# Mutating a nanobody against the methyltransferase RsmD

The target is 16S rRNA (guanine(966)-N(2))-methyltransferase RsmD from unclassified Candidatus Melainabacteria.

Target sequence: MYIIGGKLKGRKLANCKIGSIRPAMALVRKSIFDTLKDFVVNASILDLCAGSGALGIEALSRGAGDLTLVDSNKDAIKLIYKNLELCKLKAKVVFGKLPKVLNKIDVKNKSFNLIFLDPPYGRSDFIENVLKVLILNKLIAKDGLISIESEEKCNFLLPGELQLYKEKKYGNTRVTFLKQVII

Starting nanobody (VHH), numbered sequentially along the chain: QVQLVESGGGLVQAGDSLRLSCAASGRTDGALAMGWFRQALGKEREFVAVIILVVDKTYYTDSVKGRFTISRDNAKNTVYLQMNSLKPEDTAVYYCARFDEINYGGGINPEDADYWGQGTQVTVSS

Structure prediction before any mutation:
């Protein structure tokens, strides 16, 4: 797995082998950042279900301001530490289960310009619950975007505070970009 | 909730050893790191040692490297600080702290601790 663009382009990341897990598709990662363009520059990034940290690290490589990585899997946390070391990056690492762990993140001035949600086997009810808690804890910056990776057939309801910004499809994978409703 | 209870402090002479214990009770899952801080009279609380529980990495402030060792016993939910070759400068209240988050590549700051113990006094006479 390689960093696709930015200052760390071509840097190899360690990956965790978990059963028959498909590699994170480089095409999907490239498309996400092609869509985001300069929005990532100086952005505060929250990477939920971070796994190896590939999305968040890609954002830092492309000029993001800071990164918070969240995962509940100990093997993912080990990968995150290894990849941050390999890339010589600084980031906040949070170990805990979604959505409950989000209550810990809101303790300070914690709002994020860009939130990634790429749950393994993500169900619509899980995604909906995470979105509700993000809103409740005011973790989404006013100009913030949420990027959600899901299966094409996964249809989740949007909270009234959020609206569709963009949607893209890649075979059986959907990436949904959400933003806050402006009042 | 989480409770942290320190023990093992006391009055010793320079060159002696002490072992501090920090027993965690309550909700013990989800801890990323545990560590020790100390506060000497009239000074700010300062970092001493930390163990990143998931990866078993340890970090120490420079003044204690080679003398202090942090370790853990997962079965007992307990973290230890072995303090060897104690000096009068080590005199302080020692606090156990739990971190559910950590700044990789940054400092270990008391402001980032999620839980604190009540502290145990260590006094080293010359």
């Amino acid at each position: 797995m390689y960093i696709i663009g930015g200052k760390l382009k071509g840097r190899k990341l360690a990956n965790c082998k978990i059963g028959s897990i498909r590699p994170a598709m480089a095409l999907v990662r490239k498309s996400i950042f092609d869509t985001l363009k300069d929005f990532v520059v100086n952005a505060s990034i929250l990477d939920l279900c971070a796994g190896s940290g590939a999305l968040g690290i890609e954002a830092l490589s492309r000029g993001a301001g800071d990164l918070t990585l969240v995962d509940s899997n100990k093997d993912a946390i080990k990968l995150i530490y290894k990849n941050l070391e390999l890339c010589k990056l600084k980031a906040k690492v949070v170990f805990g289960k979604l959505p409950k762990v989000l209550n810990k993140i809101d303790v300070k001035n914690k709002s994020f310009n860009l939130i990634f949600l790429d749950p393994p086997y993500g169900r619509s009810d899980f995604i909906e619950n995470v979105l509700k808690v993000l809103i409740l804890n005011k973790l989404i910056a006013k100009d913030g975007l949420i990027s959600i990776e899901s299966e094409e057939k996964c249809n989740f309801l949007l909270p009234g505070e959020l609206q569709l910004y963009k949607e893209k499809k890649y075979g059986n994978t959907r990436v949904t970009f959400l933003k806050q409703v402006i009042i | 909730q989480v409770q942290l209870v320190e023990s093992g402090g006391g009055l010793v002479q320079a060159g002696d050893s002490l072992r501090l214990s920090c027993a965690a009770s309550g909700r013990t899952d989800g801890a990323l790191a545990m560590g020790w801080f100390r506060q000497a009279l009239g000074k700010e609380r300062e970092f001493v040692a930390v163990i990143i529980l998931v990866v078993d990495k340890t970090y120490y402030t420079d003044s204690v490297k080679g003398r202090f060792t942090i370790s853990r016993d997962n079965a007992k939910n307990t973290v230890y600080l072995q303090m060897n070759s104690l000096k009068p400068e080590d005199t302080a209240v020692y606090y156990c702290a739990r971190f559910d988050e950590i700044n990789y590549g940054g400092g270990i700051n008391p402001e980032d601790a999620d839980y604190w113990g009540q502290g145990t006094q260590v006094t080293v006479s010359s």

All structures and effects on binding described here are computed predictions, not measurements.

## Gly30Asp/Ile52Ser/Tyr104Phe

Gly30Asp/Ile52Ser/Tyr104Phe is predicted to be unfavorable for binding compared with the starting nanobody, which serves as the template. CDR1 gains an acid, CDR2 trades a hydrophobic side chain for a small polar one, and CDR3 loses a hydroxyl. Neither design is placed reliably on the target, so contacts cannot explain the difference.

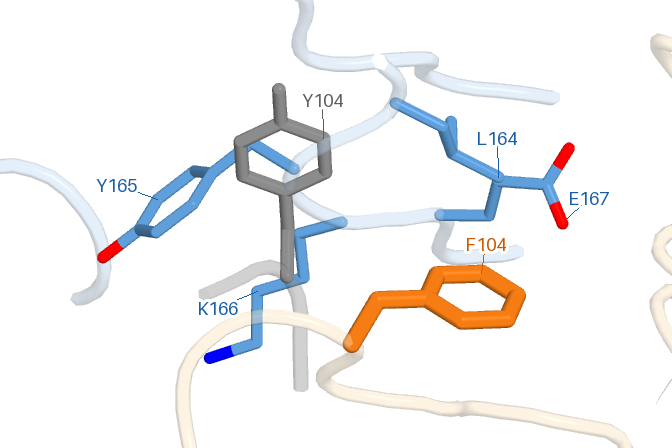
Tyr104Phe with the old binder laid onto the new pose, showing the old side chain in gray, the new one in orange and target Leu164, Tyr165, Lys166 and Glu167 in blue. Only one of the repeated predictions is pictured each time, with dashes for its possible hydrogen bonds; the discussion ignores those that don't recur across predictions.

## Ile52Leu/Lys57Leu/Asp112Ser

Relative to the template, Ile52Leu/Lys57Leu/Asp112Ser weakens the predicted association. The mutations move a side-chain branch at position 52 and remove charges from CDR2 and CDR3. The binding mode remains uncertain, and the template stays.

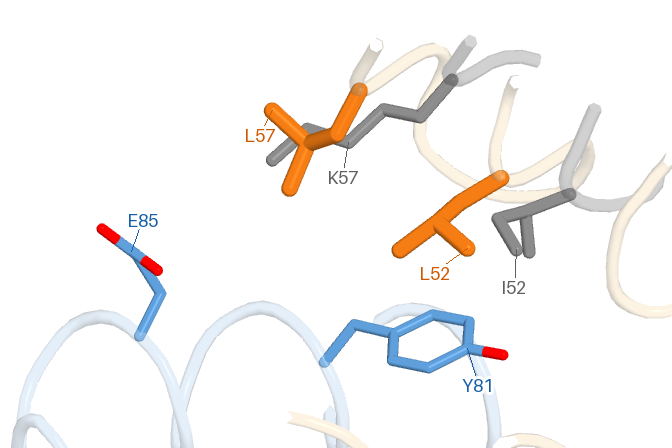
Ile52Leu and Lys57Leu with target Tyr81 and Glu85.

## Leu32Asn/Tyr104Arg/Gly105Asn

Following Leu32Asn/Tyr104Arg/Gly105Asn, modelled binding is reduced. Polar groups replace a CDR1 leucine and a CDR3 aromatic ring, and CDR3 also gives up a flexible glycine. Losing hydrophobic surface may matter, but there is no trustworthy complex in which to check this.

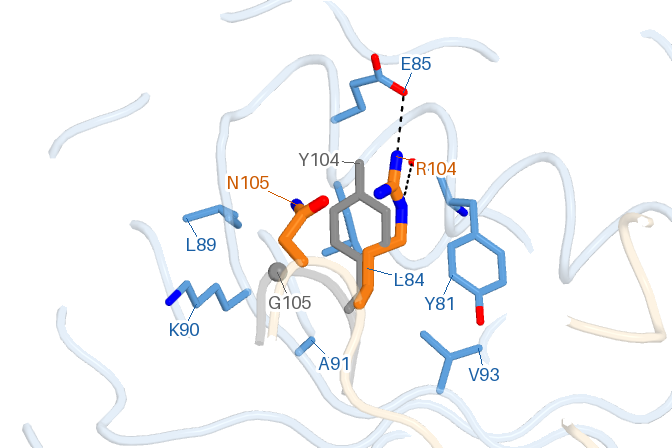
Tyr104Arg and Gly105Asn with target Tyr81, Leu84, Glu85 and Lys90.

## Gly30Trp/Val55Glu

Swapped into the template, Gly30Trp/Val55Glu impairs predicted binding. It puts a bulky ring in CDR1 and a charge at a hydrophobic CDR2 position. The nanobody still finds no convincing site, and both mutations are dropped.

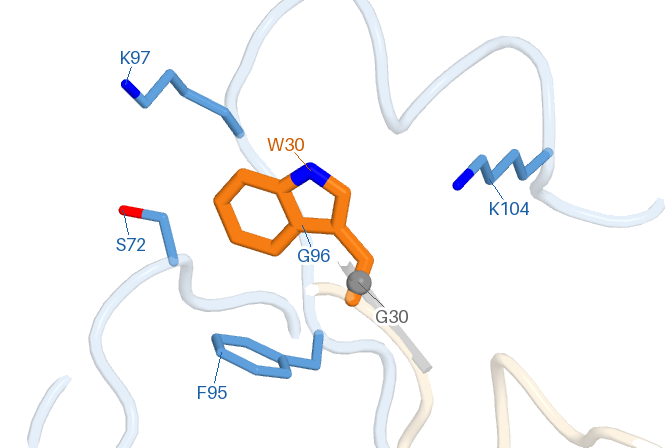
Gly30Trp with target Ser72, Phe95, Gly96, Lys97 and Lys104.

## Val54Ala/Glu101Asp/Asn103Asp

In the prediction, Val54Ala/Glu101Asp/Asn103Asp seems to hurt binding. The side chains at 54 and 101 shrink, and CDR3 gains another negative charge. Without a dependable structure, the loss cannot be traced to a contact.

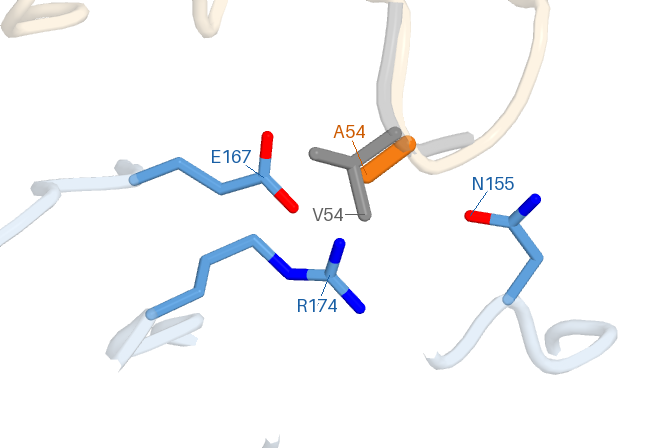
Val54Ala, with the old binder laid onto the new pose, and target Asn155, Glu167 and Arg174.

## Val54Leu/Gly105Gln/Glu111Asp

Owing to Val54Leu/Gly105Gln/Glu111Asp, the complex is expected to weaken. Position 54 grows while staying hydrophobic, glutamine restricts the backbone at 105, and the acid at 111 shortens. The placement is again too doubtful to interpret.

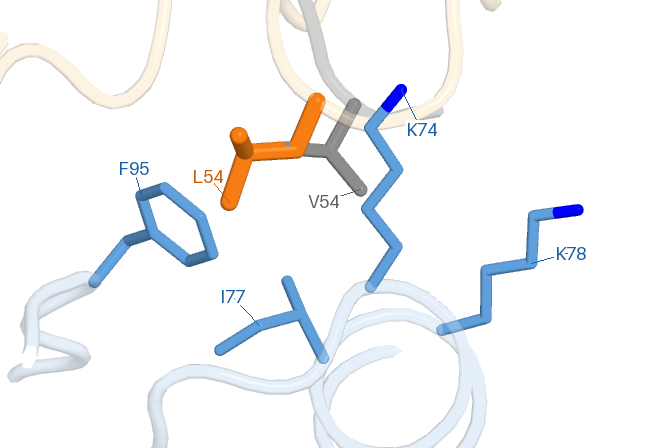
Val54Leu with target Lys74, Ile77, Lys78 and Phe95.

## Leu32Tyr/Ile102Leu/Asn103Trp

Leu32Tyr/Ile102Leu/Asn103Trp is computed to be unfavorable for binding. Extra aromatic surface in CDR1 and CDR3, together with a reshaped side chain at 102, does not settle the nanobody on the target. The starting sequence remains the template.

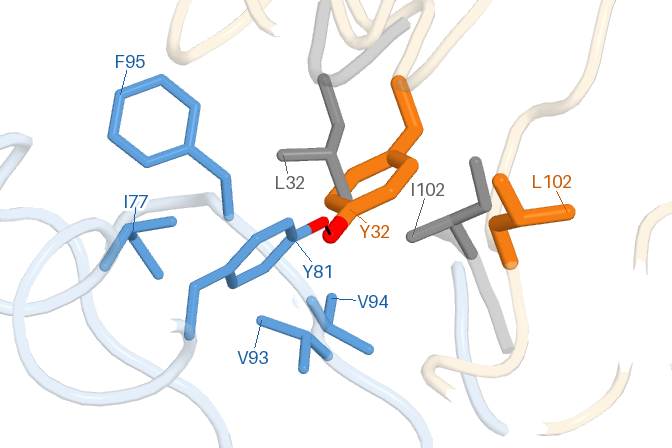
Leu32Tyr and Ile102Leu with target Ile77, Tyr81, Val93 and Phe95.

## Val54Ile/Asp100Glu/Glu101Gln

Relative to the template, Val54Ile/Asp100Glu/Glu101Gln greatly strengthens the predicted association, and this mutant becomes the template. A well-defined complex now appears. In CDR2, Ile54 rests against the target's helical Lys74, Ile77 and Lys78 and its strand residue Phe95. In CDR3, Glu100 forms a main-chain hydrogen bond with the backbone of target Phe95 and a salt bridge with target Lys104. Gln101 lies on target Val94 and hydrogen-bonds to the backbone of target Lys104.

Isoleucine plausibly fills the space between helix and strand better than valine. Glutamine's amide can donate a hydrogen bond, which a carboxylate cannot, and it avoids placing a charge against valine. The mutations arrive together, so none can claim the gain alone.

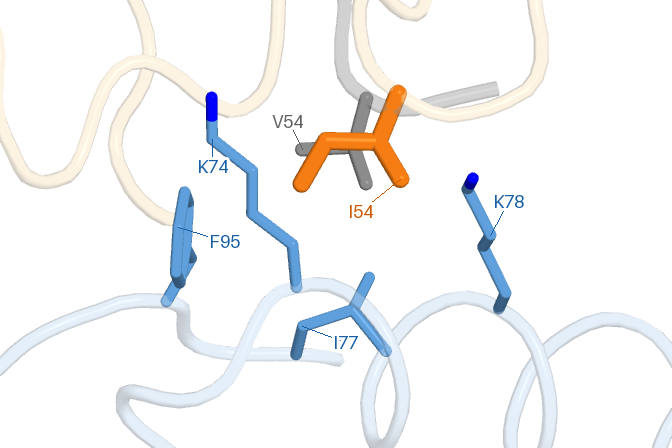
Val54Ile with target Lys74, Ile77, Lys78 and Phe95.

## Tyr104Phe/Gly105Ala/Asp114Glu

Following Tyr104Phe/Gly105Ala/Asp114Glu, predicted binding is essentially unaltered, and the template is kept. Like the tyrosine, Phe104 sits against target Tyr81, Leu84 and Glu85 and pairs its backbone with that of target Ala91, which suggests that the hydroxyl is dispensable. Gly105 only grazes target Lys90, and alanine adds just a brush with target Leu89. Glu114 makes fuller contact with target Lys104 than aspartate does, with no evident net benefit.

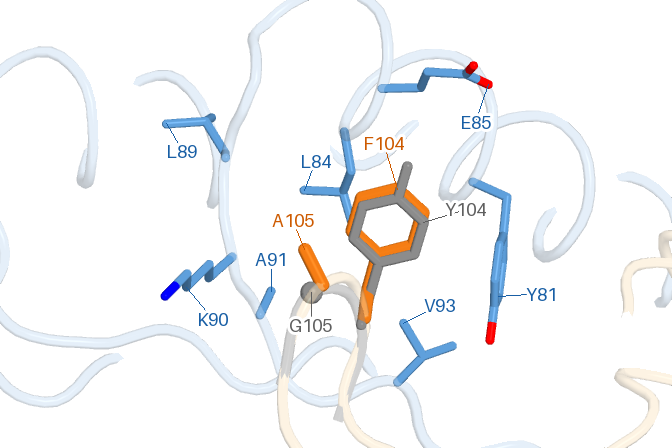
Tyr104Phe and Gly105Ala with target Tyr81, Leu84, Glu85, Leu89 and Lys90.

## Lys57Ala/Tyr104Leu

Introduced into the template, Lys57Ala/Tyr104Leu severely impairs modelled binding and is discarded. The nanobody no longer has a reliable position on the target. Alanine cannot make the salt bridge that Lys57 forms with target Glu85, and leucine lacks the flat ring that Tyr104 lays against target Tyr81, Leu84 and Glu85. Both mutations affect the same stretch of helix, so either or both could be responsible.

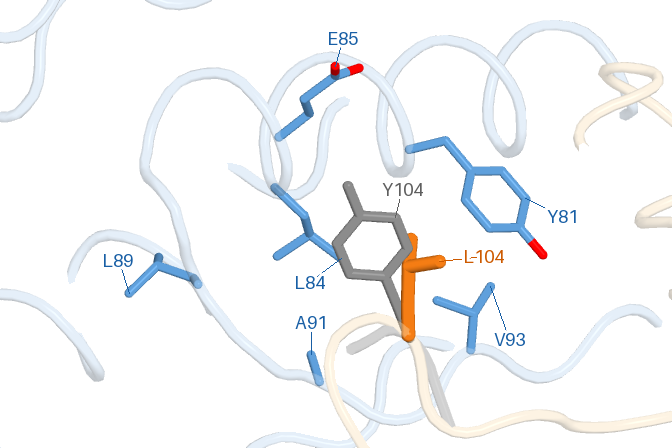
Tyr104Leu with target Tyr81, Leu84, Glu85 and Ala91.

## Ile102Leu/Asn103Asp

Ile102Leu/Asn103Asp seems to help binding in the prediction, and both mutations enter the template. Asn103 only skims target Ala91 and Lys92, whereas Asp103 forms a salt bridge with that lysine. Leu102 keeps the backbone hydrogen bond to target Val93, and the binder's Leu32 gains packing against target Tyr81.

The new charge pair is an attractive explanation, though it is not tested alone. Each mutation appeared earlier in a losing mutant of the starting sequence, so a poor combination need not condemn its members.

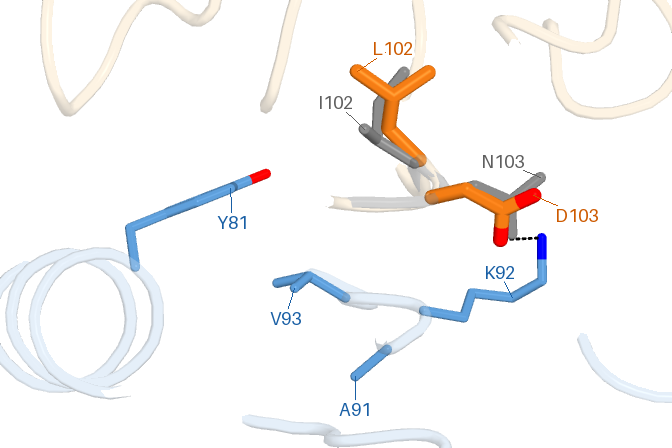
Ile102Leu and Asn103Asp with target Tyr81, Ala91, Lys92 and Val93.

## Ala31Leu/Val55Ile/Asp114Ala

Owing to Ala31Leu/Val55Ile/Asp114Ala, the modelled complex strengthens, and all three are carried forward. Ile55 covers target Lys78 and Tyr81 as valine did, and Leu31, like alanine, hardly reaches target Phe95. Ala114 gives up a marginal contact with target Lys104, while the binder's Leu32 loses its packing against target Val93.

These contacts do not clearly explain the gain. The extra carbon of isoleucine may fit more snugly against the lysine's aliphatic stem and the tyrosine ring.

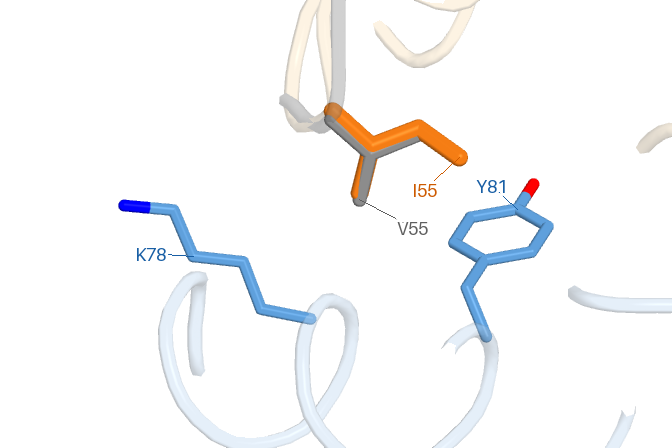
Val55Ile with target Lys78 and Tyr81.

## Lys57Asn/Leu102Val/Glu111Trp

Lys57Asn/Leu102Val/Glu111Trp is predicted to be highly unfavorable for binding and is not kept. The salt bridge from Glu111 to target Lys108 disappears, and tryptophan finds no lasting contact in its place. Lys57 has no stable partner in this template, nor does Asn57 in the mutant. Val102 preserves the backbone bond to target Val93, and Gln101 gains contact with target Lys92.

The lost charge pair is the most visible candidate for the decline, although the smaller side chain at 102 may contribute.

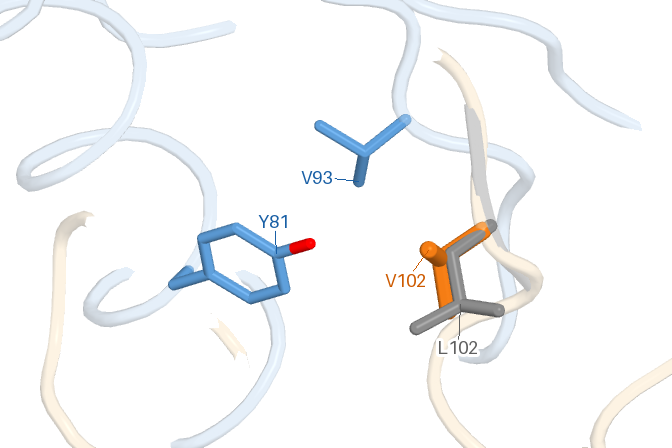
Leu102Val with target Tyr81 and Val93.

## Ile55Val/Glu100Asp/Gln101Phe

Relative to the template, Ile55Val/Glu100Asp/Gln101Phe sharply weakens the computed association and is set aside. Val55 still meets target Lys78 and Tyr81, and Asp100 retains both the backbone bond to target Phe95 and the salt bridge to target Lys104. Phe101 spreads over target Lys92, Val94 and Val107 but cannot make glutamine's hydrogen bond to the target backbone.

Elsewhere, the binder's Asp112 loses its salt bridge to target Lys92, perhaps disturbed by the ring. Ile54 regains contact with target Lys74, and the binder's Arg27 is no longer near the like charge of target Lys104. The lost polar interactions appear to outweigh these benefits.

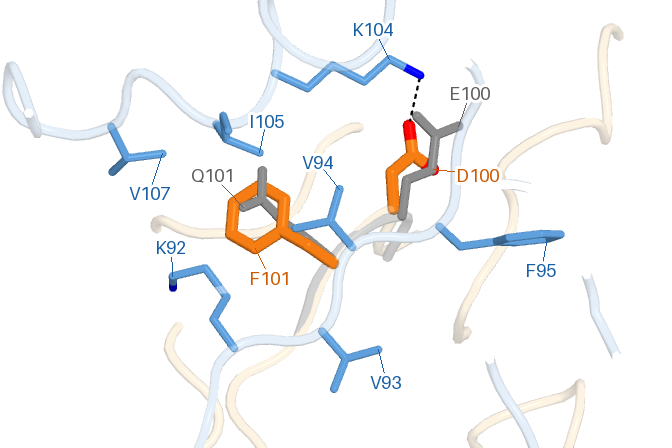
Gln101Phe and Glu100Asp with target Lys92, Val94, Phe95, Lys104 and Val107.

## Leu32Arg/Gln101Glu/Asp103Ser

Following Leu32Arg/Gln101Glu/Asp103Ser, expected binding is greatly reduced, and the template stands. The mutant has no dependable binding mode, so any explanation rests on the template's contacts. Arginine brings a charge to where Leu32 lies against target Tyr81 and Phe95. Glutamate at 101 removes the amide that bonds to the backbone of target Lys104, and Ser103 cannot form a salt bridge with target Lys92. Any of these could be costly.

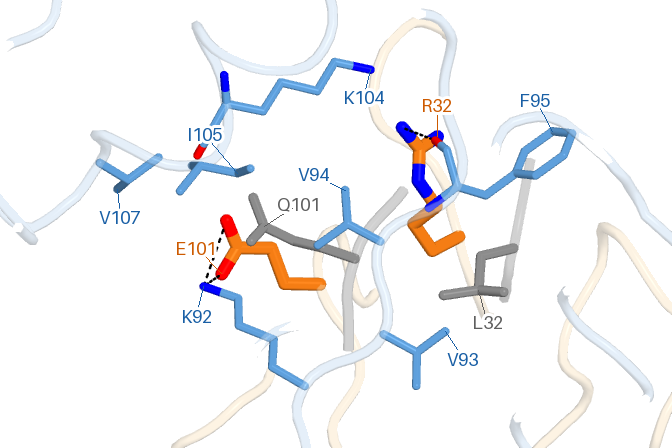
Gln101Glu and Leu32Arg with target Lys92, Val94, Phe95 and Lys104.

## Glu100Asp/Gln101Phe/Ala114Asn

Swapped into the template, Glu100Asp/Gln101Phe/Ala114Asn strongly impairs predicted binding and is dropped. Asp100 keeps the salt bridge with target Lys104 but here loses the backbone bond to target Phe95. Phe101 leans on target Lys92 and Val94, again without glutamine's hydrogen bond. Position 114 has no persistent contact before or after, and Ile54 picks up target Lys74.

Glu100Asp/Gln101Phe now accompanies a large loss with either valine or isoleucine at 55. That implicates the pair, though it does not separate the two mutations.

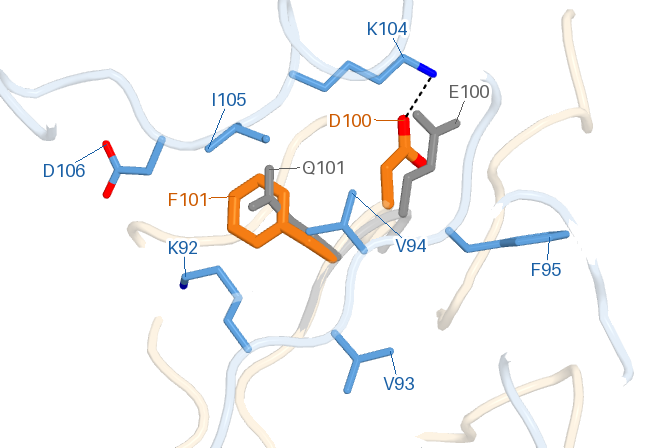
Gln101Phe and Glu100Asp with target Lys92, Val94, Phe95, Lys104 and Asp106.

## Ile52Val/Lys57Arg/Tyr104Arg

As modelled, Ile52Val/Lys57Arg/Tyr104Arg seems to hurt binding, so the template is unchanged. Val52 stays against target Tyr81, and Arg57 makes only glancing contact with target Glu85. Arg104 keeps tyrosine's packing partners and backbone pairing, and adds a hydrogen bond to the backbone of target Leu89.

However, the binder's Leu32 comes away from target Tyr81. With a smaller residue at 52 and no ring at 104, looser packing around that tyrosine may cost more than the new bond returns.

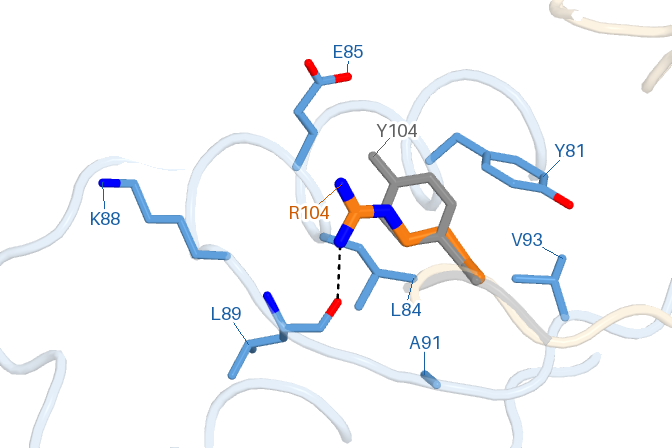
Tyr104Arg with target Tyr81, Leu84, Glu85, Leu89 and Ala91.

## The resulting design

The best design is the Ala31Leu/Val55Ile/Asp114Ala mutant, which also carries Val54Ile/Asp100Glu/Glu101Gln and Ile102Leu/Asn103Asp. It is predicted to bind far better than the starting nanobody, and its interface is modelled with confidence.

Final sequence: QVQLVESGGGLVQAGDSLRLSCAASGRTDGLLAMGWFRQALGKEREFVAVIILIIDKTYYTDSVKGRFTISRDNAKNTVYLQMNSLKPEDTAVYYCARFEQLDYGGGINPEDAAYWGQGTQVTVSS

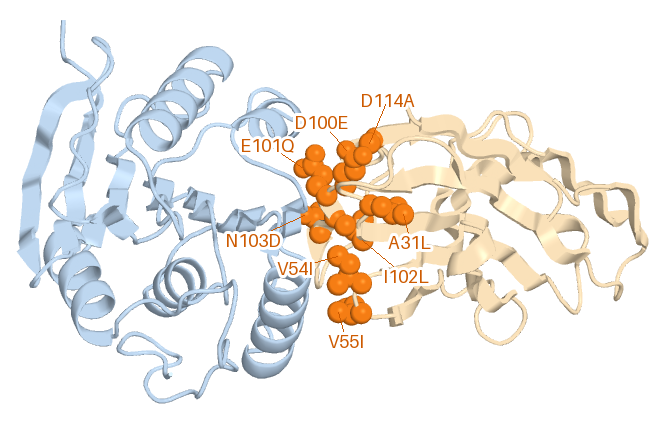
The whole final complex, with the target in pale blue, the binder in pale orange and the side chains that differ from the start as orange spheres.

## What this target wants from a binder

The predictions favor a CDR3 that runs along the target's strand, with the backbones of binder residues 100, 102 and 104 bonded to target Phe95, Val93 and Ala91. The preferred combination has glutamate at 100 facing target Lys104, glutamine at 101 bonding to that lysine's backbone, and leucine at 102. Position 104 appears to suit an aromatic ring, either tyrosine or phenylalanine, against target Tyr81, Leu84 and Glu85.

They also favor aliphatic side chains at binder positions 32, 52, 54 and 55, covering the patch formed by target Ile77, Lys78, Tyr81 and Phe95. Around this core, acids complement the target's lysines: binder Asp103 and Asp112 pair with target Lys92, and binder Glu111 with target Lys108.

The changes to avoid, all inferred from combined mutations, are an acid or a bulky ring at 101, a charge at 32, leucine or arginine at 104, smaller side chains around target Tyr81, and removal of the acids at 103 and 111. Added packing is not expected to pay when it comes at the cost of the existing hydrogen bonds and salt bridges.